# Reshaping a minibinder against 7,8-dihydroneopterin aldolase

The target was 7,8-dihydroneopterin aldolase from Actinomycetes.

Target sequence: MDKIILTGISAVGFHGVHDFERKNGQSFSVDVEIGLDLSKAGKNDELNQTIDYSLVVGMVINILTGPPVNLIEKVAELISEDILKNFMQAKSVSVVIHKPEAPVGAQILDVAVRIERVR

Starting binder sequence: GRLELTKEDAERIAKAAAKEAKERKERLAKVSKDAPAYAPVDAEVNGKPYRFLVAFEKEAGEKKWSARVAGVLAQ

Modelled complex:
């Protein structure tokens, strides 16, 4: 299946279980893959035959900067649901959320969650 | 067809989103003063319902956010 691929959508958000996360915030980044048939858009050069990826970026940023939730799994779920709700051409979505500053009590390069959802 | 917004409709849609986003923008200004913010808003144009994505941006030389219709989402 053809994919639109968005890599490294970043914003400061307040998601997490700790009070200091809710108060101070931290950087999150998101990778998105959206499954749809791109053959018509590629043949016809018509924007309405694809998904405007700039709008996808905006929706992801809205969620990253939005009301805080506890788990990055929930953030990924909200992103996938929002994409499928608001872009009817999407057949599937894959979301990776990165929380490199996660307070895990050790030095670590990244903490990430990947989910996949289908329509 | 393609939805074309008049200036009046675009301003009306942006204003409808701005009240809802005020608290979010204040929170973002506490952490990141120049980061753009976005919110979906439902509004009618020519009697038909649409869902818009509104961008909250800082104009050059201004300290306050302004709102702009970024595009149309699914109906």
């Amino acid at each position: 299946m053809d994919k639109i691929i968005l890599t490294g959508i970043s914003a400061v958000g307040f998601h997490g279980v700790h009070d200091f996360e809710r108060k101070n915030g931290q950087s999150f980044s998101v990778d998105v893959e959206i499954g749809l048939d791109l053959s018509k858009a590629g043949k016809n050069d018509e924007l309405n035959q694809t998904i405007d990826y700039s709008l996808v970026v905006g929706m992801v940023i809205n969620i990253l900067t939005g009301p805080p939730v506890n788990l990055i799994e929930k953030v990924a779920e909200l992103i996938s649901e929002d994409i499928l709700k608001n872009f009817m051409q999407a057949k599937s979505v894959s979301v990776v959320i990165h929380k490199p500053e996660a307070p895990v009590g050790a030095q670590i390069l990244d903490v990430a969650v990947r989910i996949e959802r289908v329509r | 067809g393609r939805l074309e917004l008049t200036k009046e409709d675009a301003e009306r849609i942006a204003k409808a989103a701005a009240k809802e986003a005020k608290e979010r923008k204040e929170r973002l200004a506490k952490v990141s003063k120049d980061a753009p913010a976005y919110a979906p808003v439902d509004a009618e144009v020519n009697g038909k319902p649409y869902r818009f994505l509104v961008a909250f941006e800082k104009e050059a030389g201004e300290k306050k956010w302004s709102a702009r219709v970024a595009g149309v989402l699914a109906q």

All structures and binding outcomes here were computed, and none was measured.

## The end of strand 3

The first candidate carried the swap A74K. The binder's Ala74 had rested against target Asn86, sharing a backbone hydrogen bond with it. The new sequence was predicted to bind about as tightly, so the starting design remained the template, the best design so far. No reliable pose emerged to show what the lysine did.

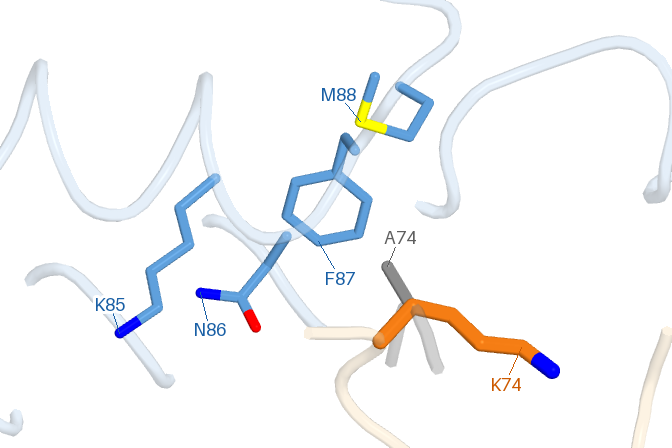
A74K, with the old side chain gray, the new one orange, and target residues including Lys85 and Asn86 blue. Only one of the repeated predictions is pictured each time, with dashes for its possible hydrogen bonds; the description keeps to bonds found in a majority of the models.

A74N replaced the same alanine beside target Asn86. It outperformed the template in the predictions and took its place. Asn74 kept the backbone hydrogen bond but added no contact that explained the gain.

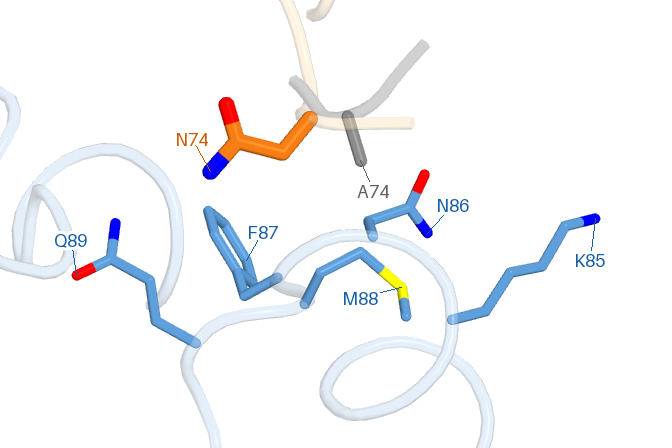
A74N beside target Lys85, Asn86 and Phe87.

## Helix 1 and the face of the sheet

Next came V31Q with A70P. Val31, in helix 1, had packed against target Val12 and Phe14, while Ala70, in strand 3, grazed target Leu55. Predicted affinity fell sharply, and no dependable pose was found. Glutamine may have suited the nonpolar patch poorly, or proline may have disrupted the strand.

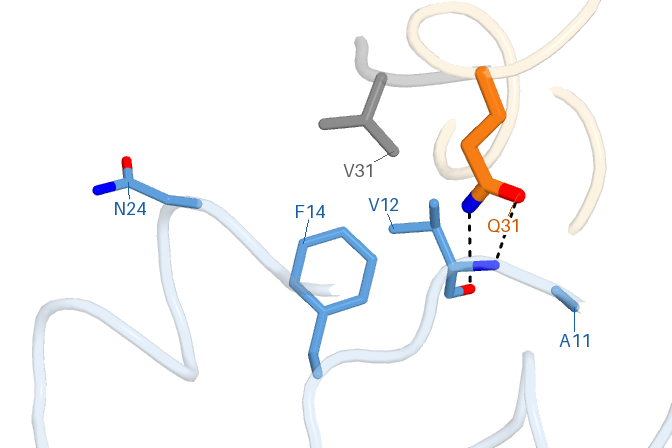
V31Q near target Val12, Phe14 and Asn24.

Y38S and R51Y replaced a strand 1 ring lying over target Gly58, Ile61 and Asn62, and a strand 2 positive charge near target Lys85. The binder was predicted to hold on far more loosely than the template, with no clear placement. Any relief of charge repulsion was perhaps outweighed by losing the ring.

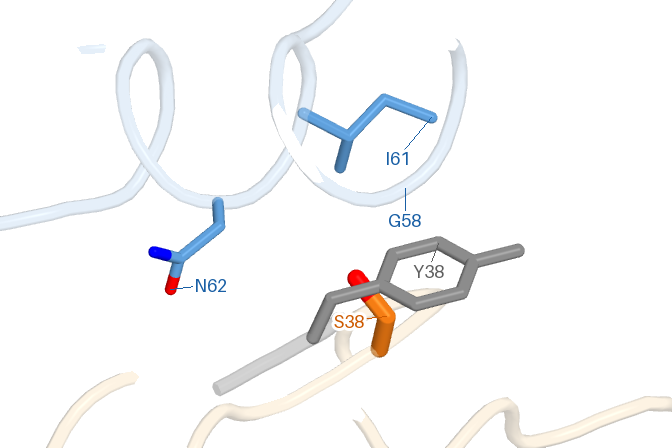
Y38S opposite target Gly58, Ile61 and Asn62.

R24Q was paired with A37M. Arg24, in helix 1, had hydrogen-bonded to target Asn62 and leaned on Thr65 and Gly66; Ala37, in strand 1, had no consistent partner. This sequence bound more tightly in the model and became the template. Gln24 packed against target Thr65 and hydrogen-bonded to it, while Met37 found no steady contact. An amide plausibly suited the threonine, but neither swap was tested alone.

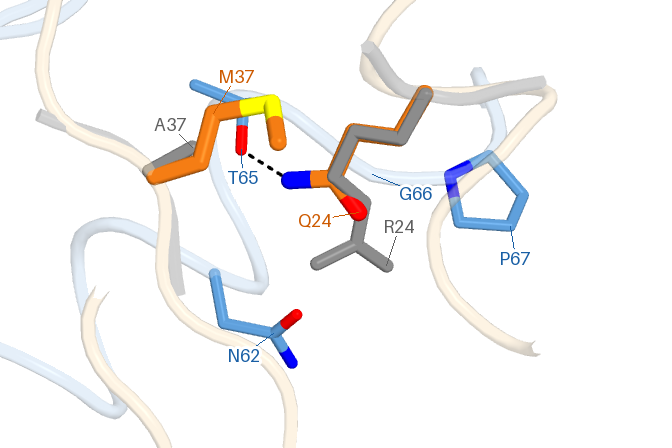
R24Q and A37M with target Asn62, Thr65 and Gly66.

Another candidate combined Q24P, R27Q and A39Q. Gln24 had bonded to target Thr65, its helix neighbor Arg27 had engaged target Phe14 and the Gly66 backbone, and Ala39 had brushed target Asn62. The set badly underperformed the template in the predictions and gave no trustworthy pose. Proline could have distorted helix 1, and glutamine lacks arginine's reach and charge.

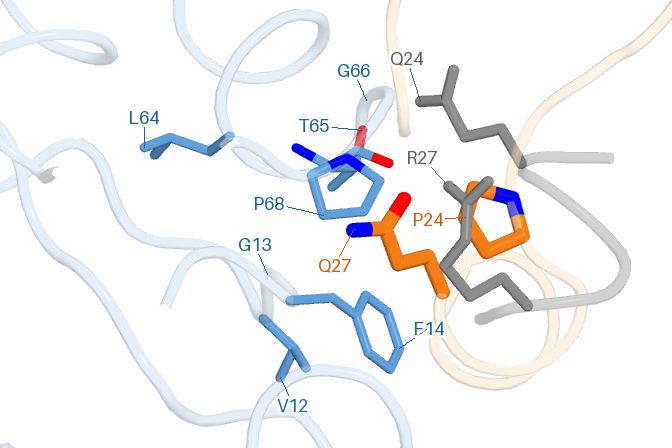
R27Q and Q24P overlaid on the earlier pose, near target Phe14, Thr65 and Gly66.

Y38E and A70D changed the ring on target Gly58 and Ile61 and the alanine near target Leu55. Computed affinity dropped steeply, leaving the binder's placement uncertain. Carboxylates are costly to strip of water, and these nonpolar partners probably offered little in return.

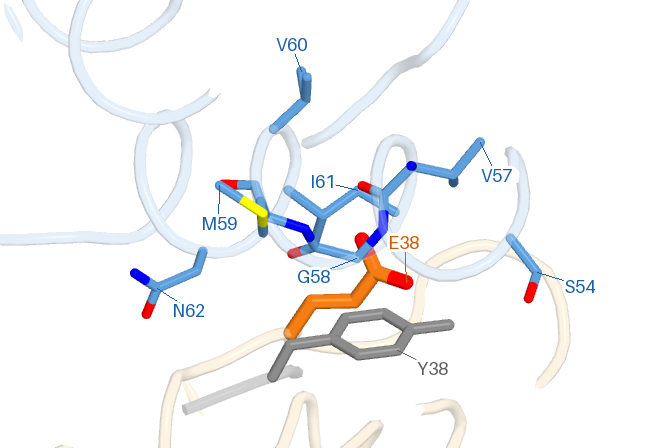
Y38E overlaid on the earlier pose, near target Gly58, Ile61 and Asn62.

Q24H, L28Q, V31I and N74S came together. The binder's Gln24 and Leu28 had contacted target Thr65, Val31 target Phe14, and Asn74 target Asn86. The modelled grip was looser than the template's. His24 lay against target Asn62, Thr65 and Gly66, Gln28 added a hydrogen bond to the target's Val12 backbone, and Ile31 covered target Val12 and Phe14. Ser74, however, lost the backbone bond to Asn86, which may have outweighed those additions.

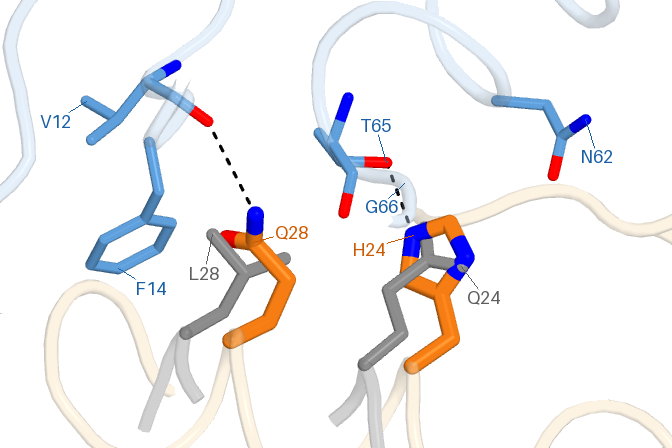
Q24H and L28Q with target Val12, Phe14, Asn62 and Thr65.

L28W and A39K altered the leucine on target Thr65 and the strand 1 alanine at the edge of target Asn62. The sequence was predicted to bind more tightly and was carried forward. Both new side chains only skimmed those partners; Met37 now reached Thr65, and Gln24 lost its hydrogen bond there. These shifts did not clearly explain the improvement.

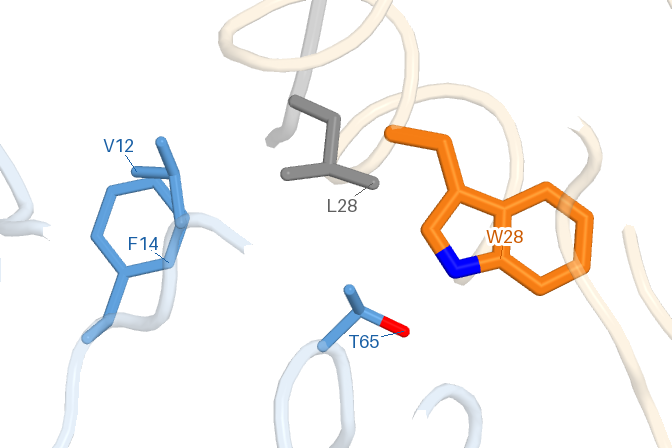
L28W near target Val12, Phe14 and Thr65.

## Strands 1 and 3 along the target helix

K39E and P40V changed two neighbors facing target Asn62, which Lys39 had brushed and Pro40 had pressed against. The pair underperformed the template in predicted binding. Both replacements made only glancing contact, although the binder's Tyr38 gained a backbone hydrogen bond to Asn62. The charge reversal or the loss of proline's packing and rigidity could have been responsible.

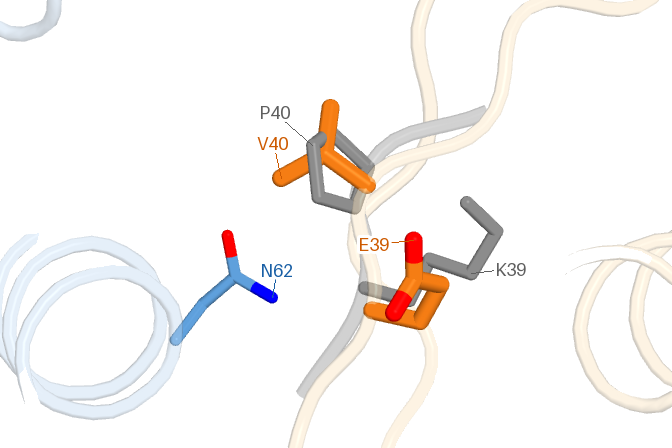
P40V and K39E beside target Asn62.

R27N, V31Y, A70M and L73Y followed. Arg27 and Val31 had shared target Phe14, with Val31 also on target Val12. Ala70 had bordered target Leu55, and Leu73 had nestled among target Leu55, Met59, Asn86 and Phe87. Expected affinity fell a long way, with no credible pose. Three bulkier side chains may have overcrowded the interface.

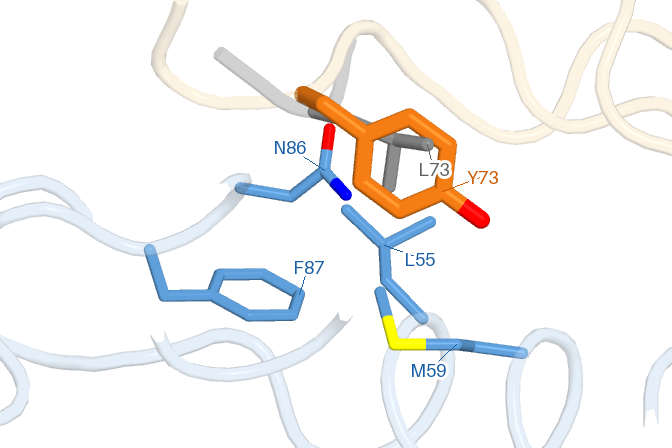
L73Y among target Leu55, Met59, Asn86 and Phe87.

The next set was W28L, P36I and Y38F. Trp28 had grazed target Thr65 and Pro36 target Ile61, while Tyr38 covered target Gly58 and Ile61. The binder was predicted to hold on more tightly and became the template. Leu28 restored packing against Thr65, Ile36 lightly met Ile61 and Thr65, and Phe38 kept the ring's contacts. Gln24 reached target Gly66, Val31 traded target Val12 for Asn24, and Met37 left Thr65. Helix 1 may have seated better, though no single swap could be credited.

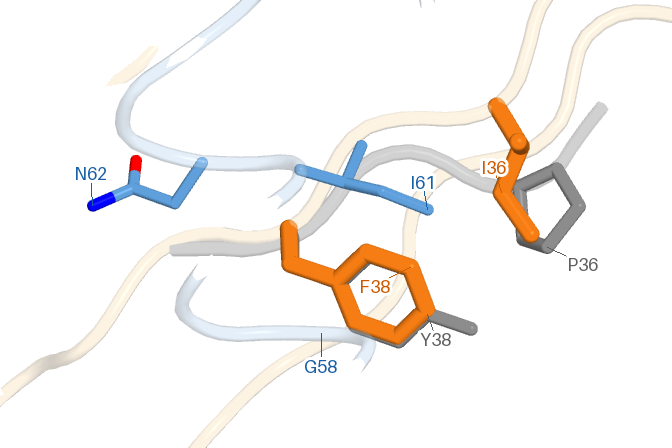
Y38F and P36I with target Gly58, Ile61 and Asn62.

## The target's Phe14 and Lys85 patches

Q24M, S32V, K48R and N74Q were tried together. Gln24 had touched target Gly66, the loop residue Ser32 had skimmed target Val12, Lys48 had no steady partner, and Asn74 had bonded to target Asn86. This sequence bound more tightly in the prediction and was adopted as the template.

Met24 spread across target Phe14, Gly66 and Pro67, Val32 packed against target Val12, and Gln74 hydrogen-bonded to the target's Lys85 backbone; Arg48 stayed unengaged. Arg27 also bonded to the target's Arg22 backbone, Leu28 reached target Phe14, and Met37 returned to target Thr65. Fuller nonpolar coverage of the target's loops was a likely contributor.

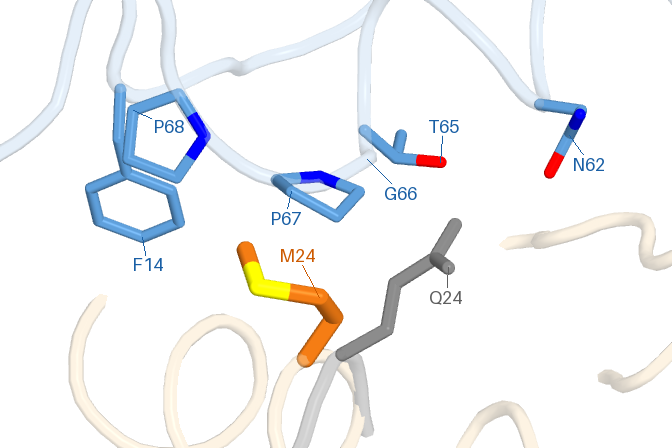
Q24M near target Phe14, Gly66 and Pro67.

M24H, M37E, F38Y and K39D changed Met24 on those loops, Met37 on target Thr65, Phe38 on target Gly58 and Ile61, and Lys39 near target Asn62. The set fell far short of the template in predicted binding and could not be placed reliably. Losing both methionines while adding two acids may have made this face too polar.

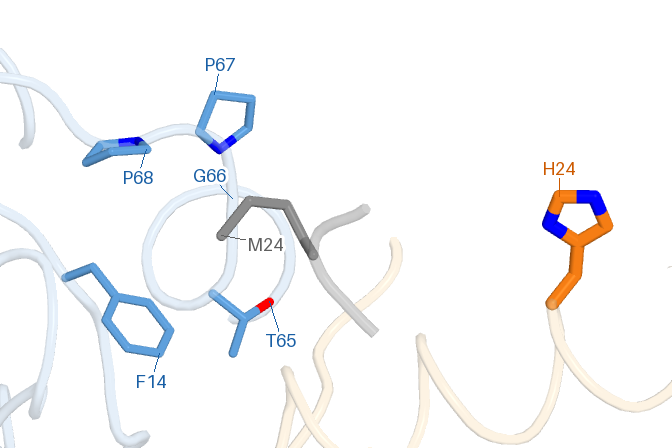
M24H overlaid on the earlier pose, near target Phe14, Gly66 and Pro67.

V31I, P40A, R51V and L73S made up another candidate. Val31 had contacted target Phe14 and Asn24, Pro40 had grazed target Asn62, Arg51 had sat near target Lys85, and Leu73 had lain against target Leu55, Met59 and Phe87. Modelled affinity plunged, and the pose was unresolved. Small, polar serine probably could not cover leucine's hydrophobic patch, though the other swaps may have contributed.

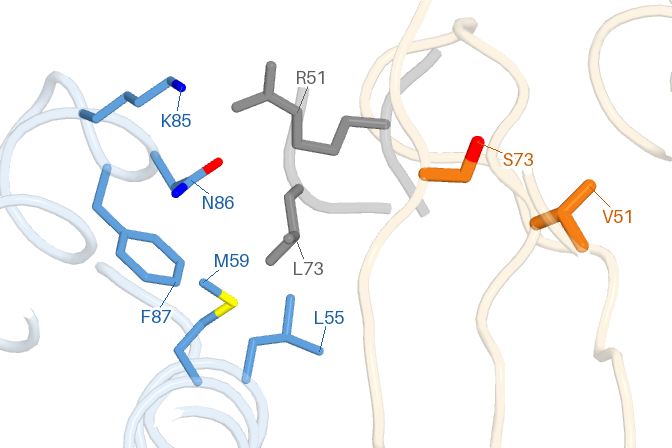
L73S and R51V overlaid on the earlier pose, near target Leu55, Met59, Lys85 and Phe87.

## Strand 1 and its surroundings

P40A and V72M replaced residues at the fringes of target Asn62 and Leu55, respectively. The binder was expected to hold on more loosely than the template. Ala40 gained a backbone hydrogen bond to Asn62, which Phe38 now also touched, while Met72 stayed peripheral. Met24 lost target Pro67, and Arg51 and Gln74 parted from target Lys85, suggesting a shift that cost contacts elsewhere.

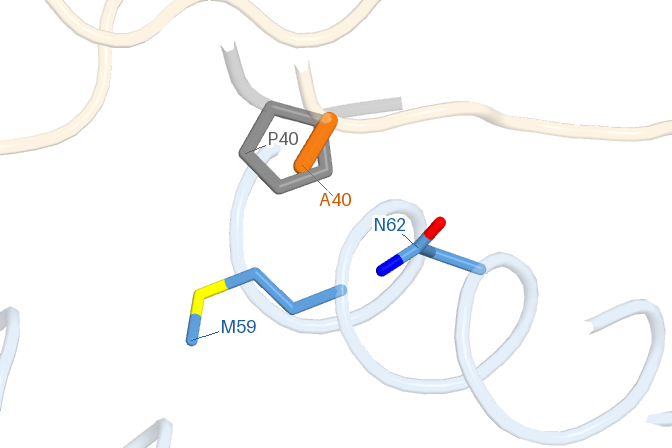
P40A beside target Met59 and Asn62.

F38Y alone added a hydroxyl to the ring on target Gly58 and Ile61. Predicted tightness was about unchanged, and the template kept phenylalanine. Tyr38 had the same partners, implying that the ring mattered more than the hydroxyl.

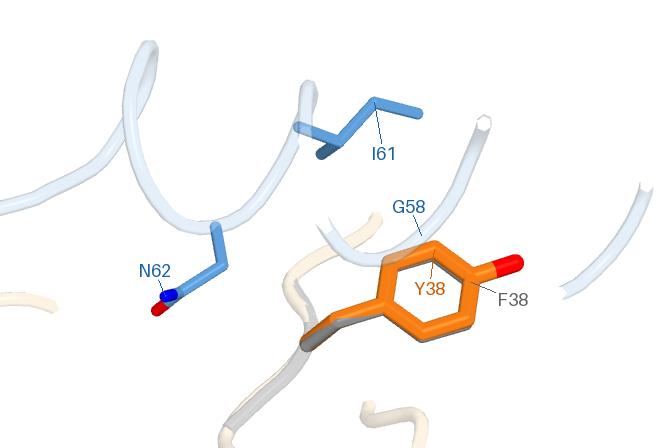
F38Y against target Gly58, Ile61 and Asn62.

M24V, R27E, F38M and A70K changed Met24 on target Phe14, Gly66 and Pro67, Arg27 on target Phe14 and Arg22, Phe38 on target Gly58 and Ile61, and Ala70 near target Leu55. The set greatly underperformed the template in the predictions, without a convincing pose. Shorter side chains on the helix, the missing ring or a charge beside Leu55 could each have hurt.

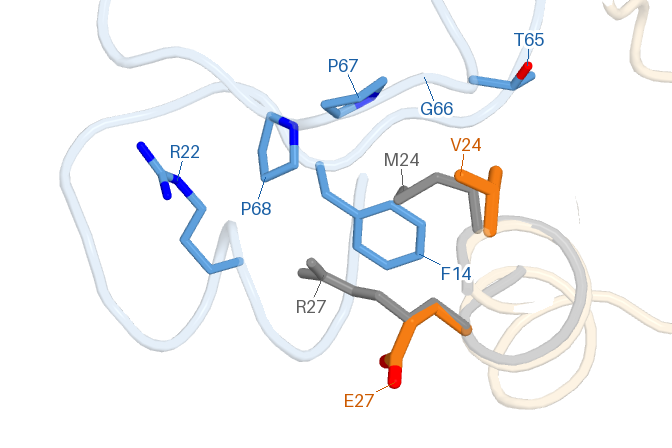
M24V and R27E near target Phe14, Arg22, Gly66 and Pro67.

## The whole interface

The best design was the template formed by Q24M, S32V, K48R and N74Q. It had a confidently modelled interface and was predicted to bind far better than the start, from which it differed by R24M, S32V, P36I, A37M, Y38F, A39K, K48R and A74Q.

Final binder sequence: GRLELTKEDAERIAKAAAKEAKEMKERLAKVVKDAIMFKPVDAEVNGRPYRFLVAFEKEAGEKKWSARVAGVLQQ

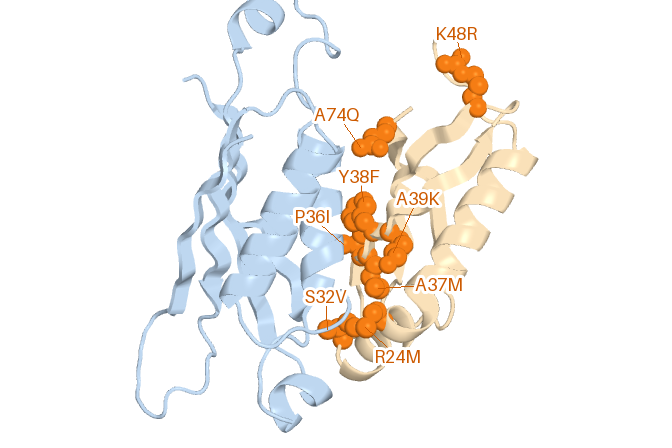
The final complex, with the target pale blue, the binder pale orange and the changed side chains as orange spheres.

The predictions favored nonpolar coverage of two target regions. The binder's Met24, Leu28, Val31, Val32 and Met37 covered the surface around target Val12, Phe14 and Thr65 to Pro67. Along the target helix, phenylalanine or tyrosine at binder position 38 lay over Gly58 and Ile61, while the binder's Leu73 and never-varied Leu53 met target Leu55. At the edges, the favored design used long polar side chains, Arg27 and Gln74, to hydrogen-bond to the target backbone.

The predictions disfavored candidates that removed the ring at 38, replaced the binder's Arg27, Pro40, Ala70 or Leu73, or introduced acids or prolines. Even those that removed Arg51 from beside the like-charged target Lys85 fared badly. All of these swaps came in combinations, so their individual costs remained uncertain.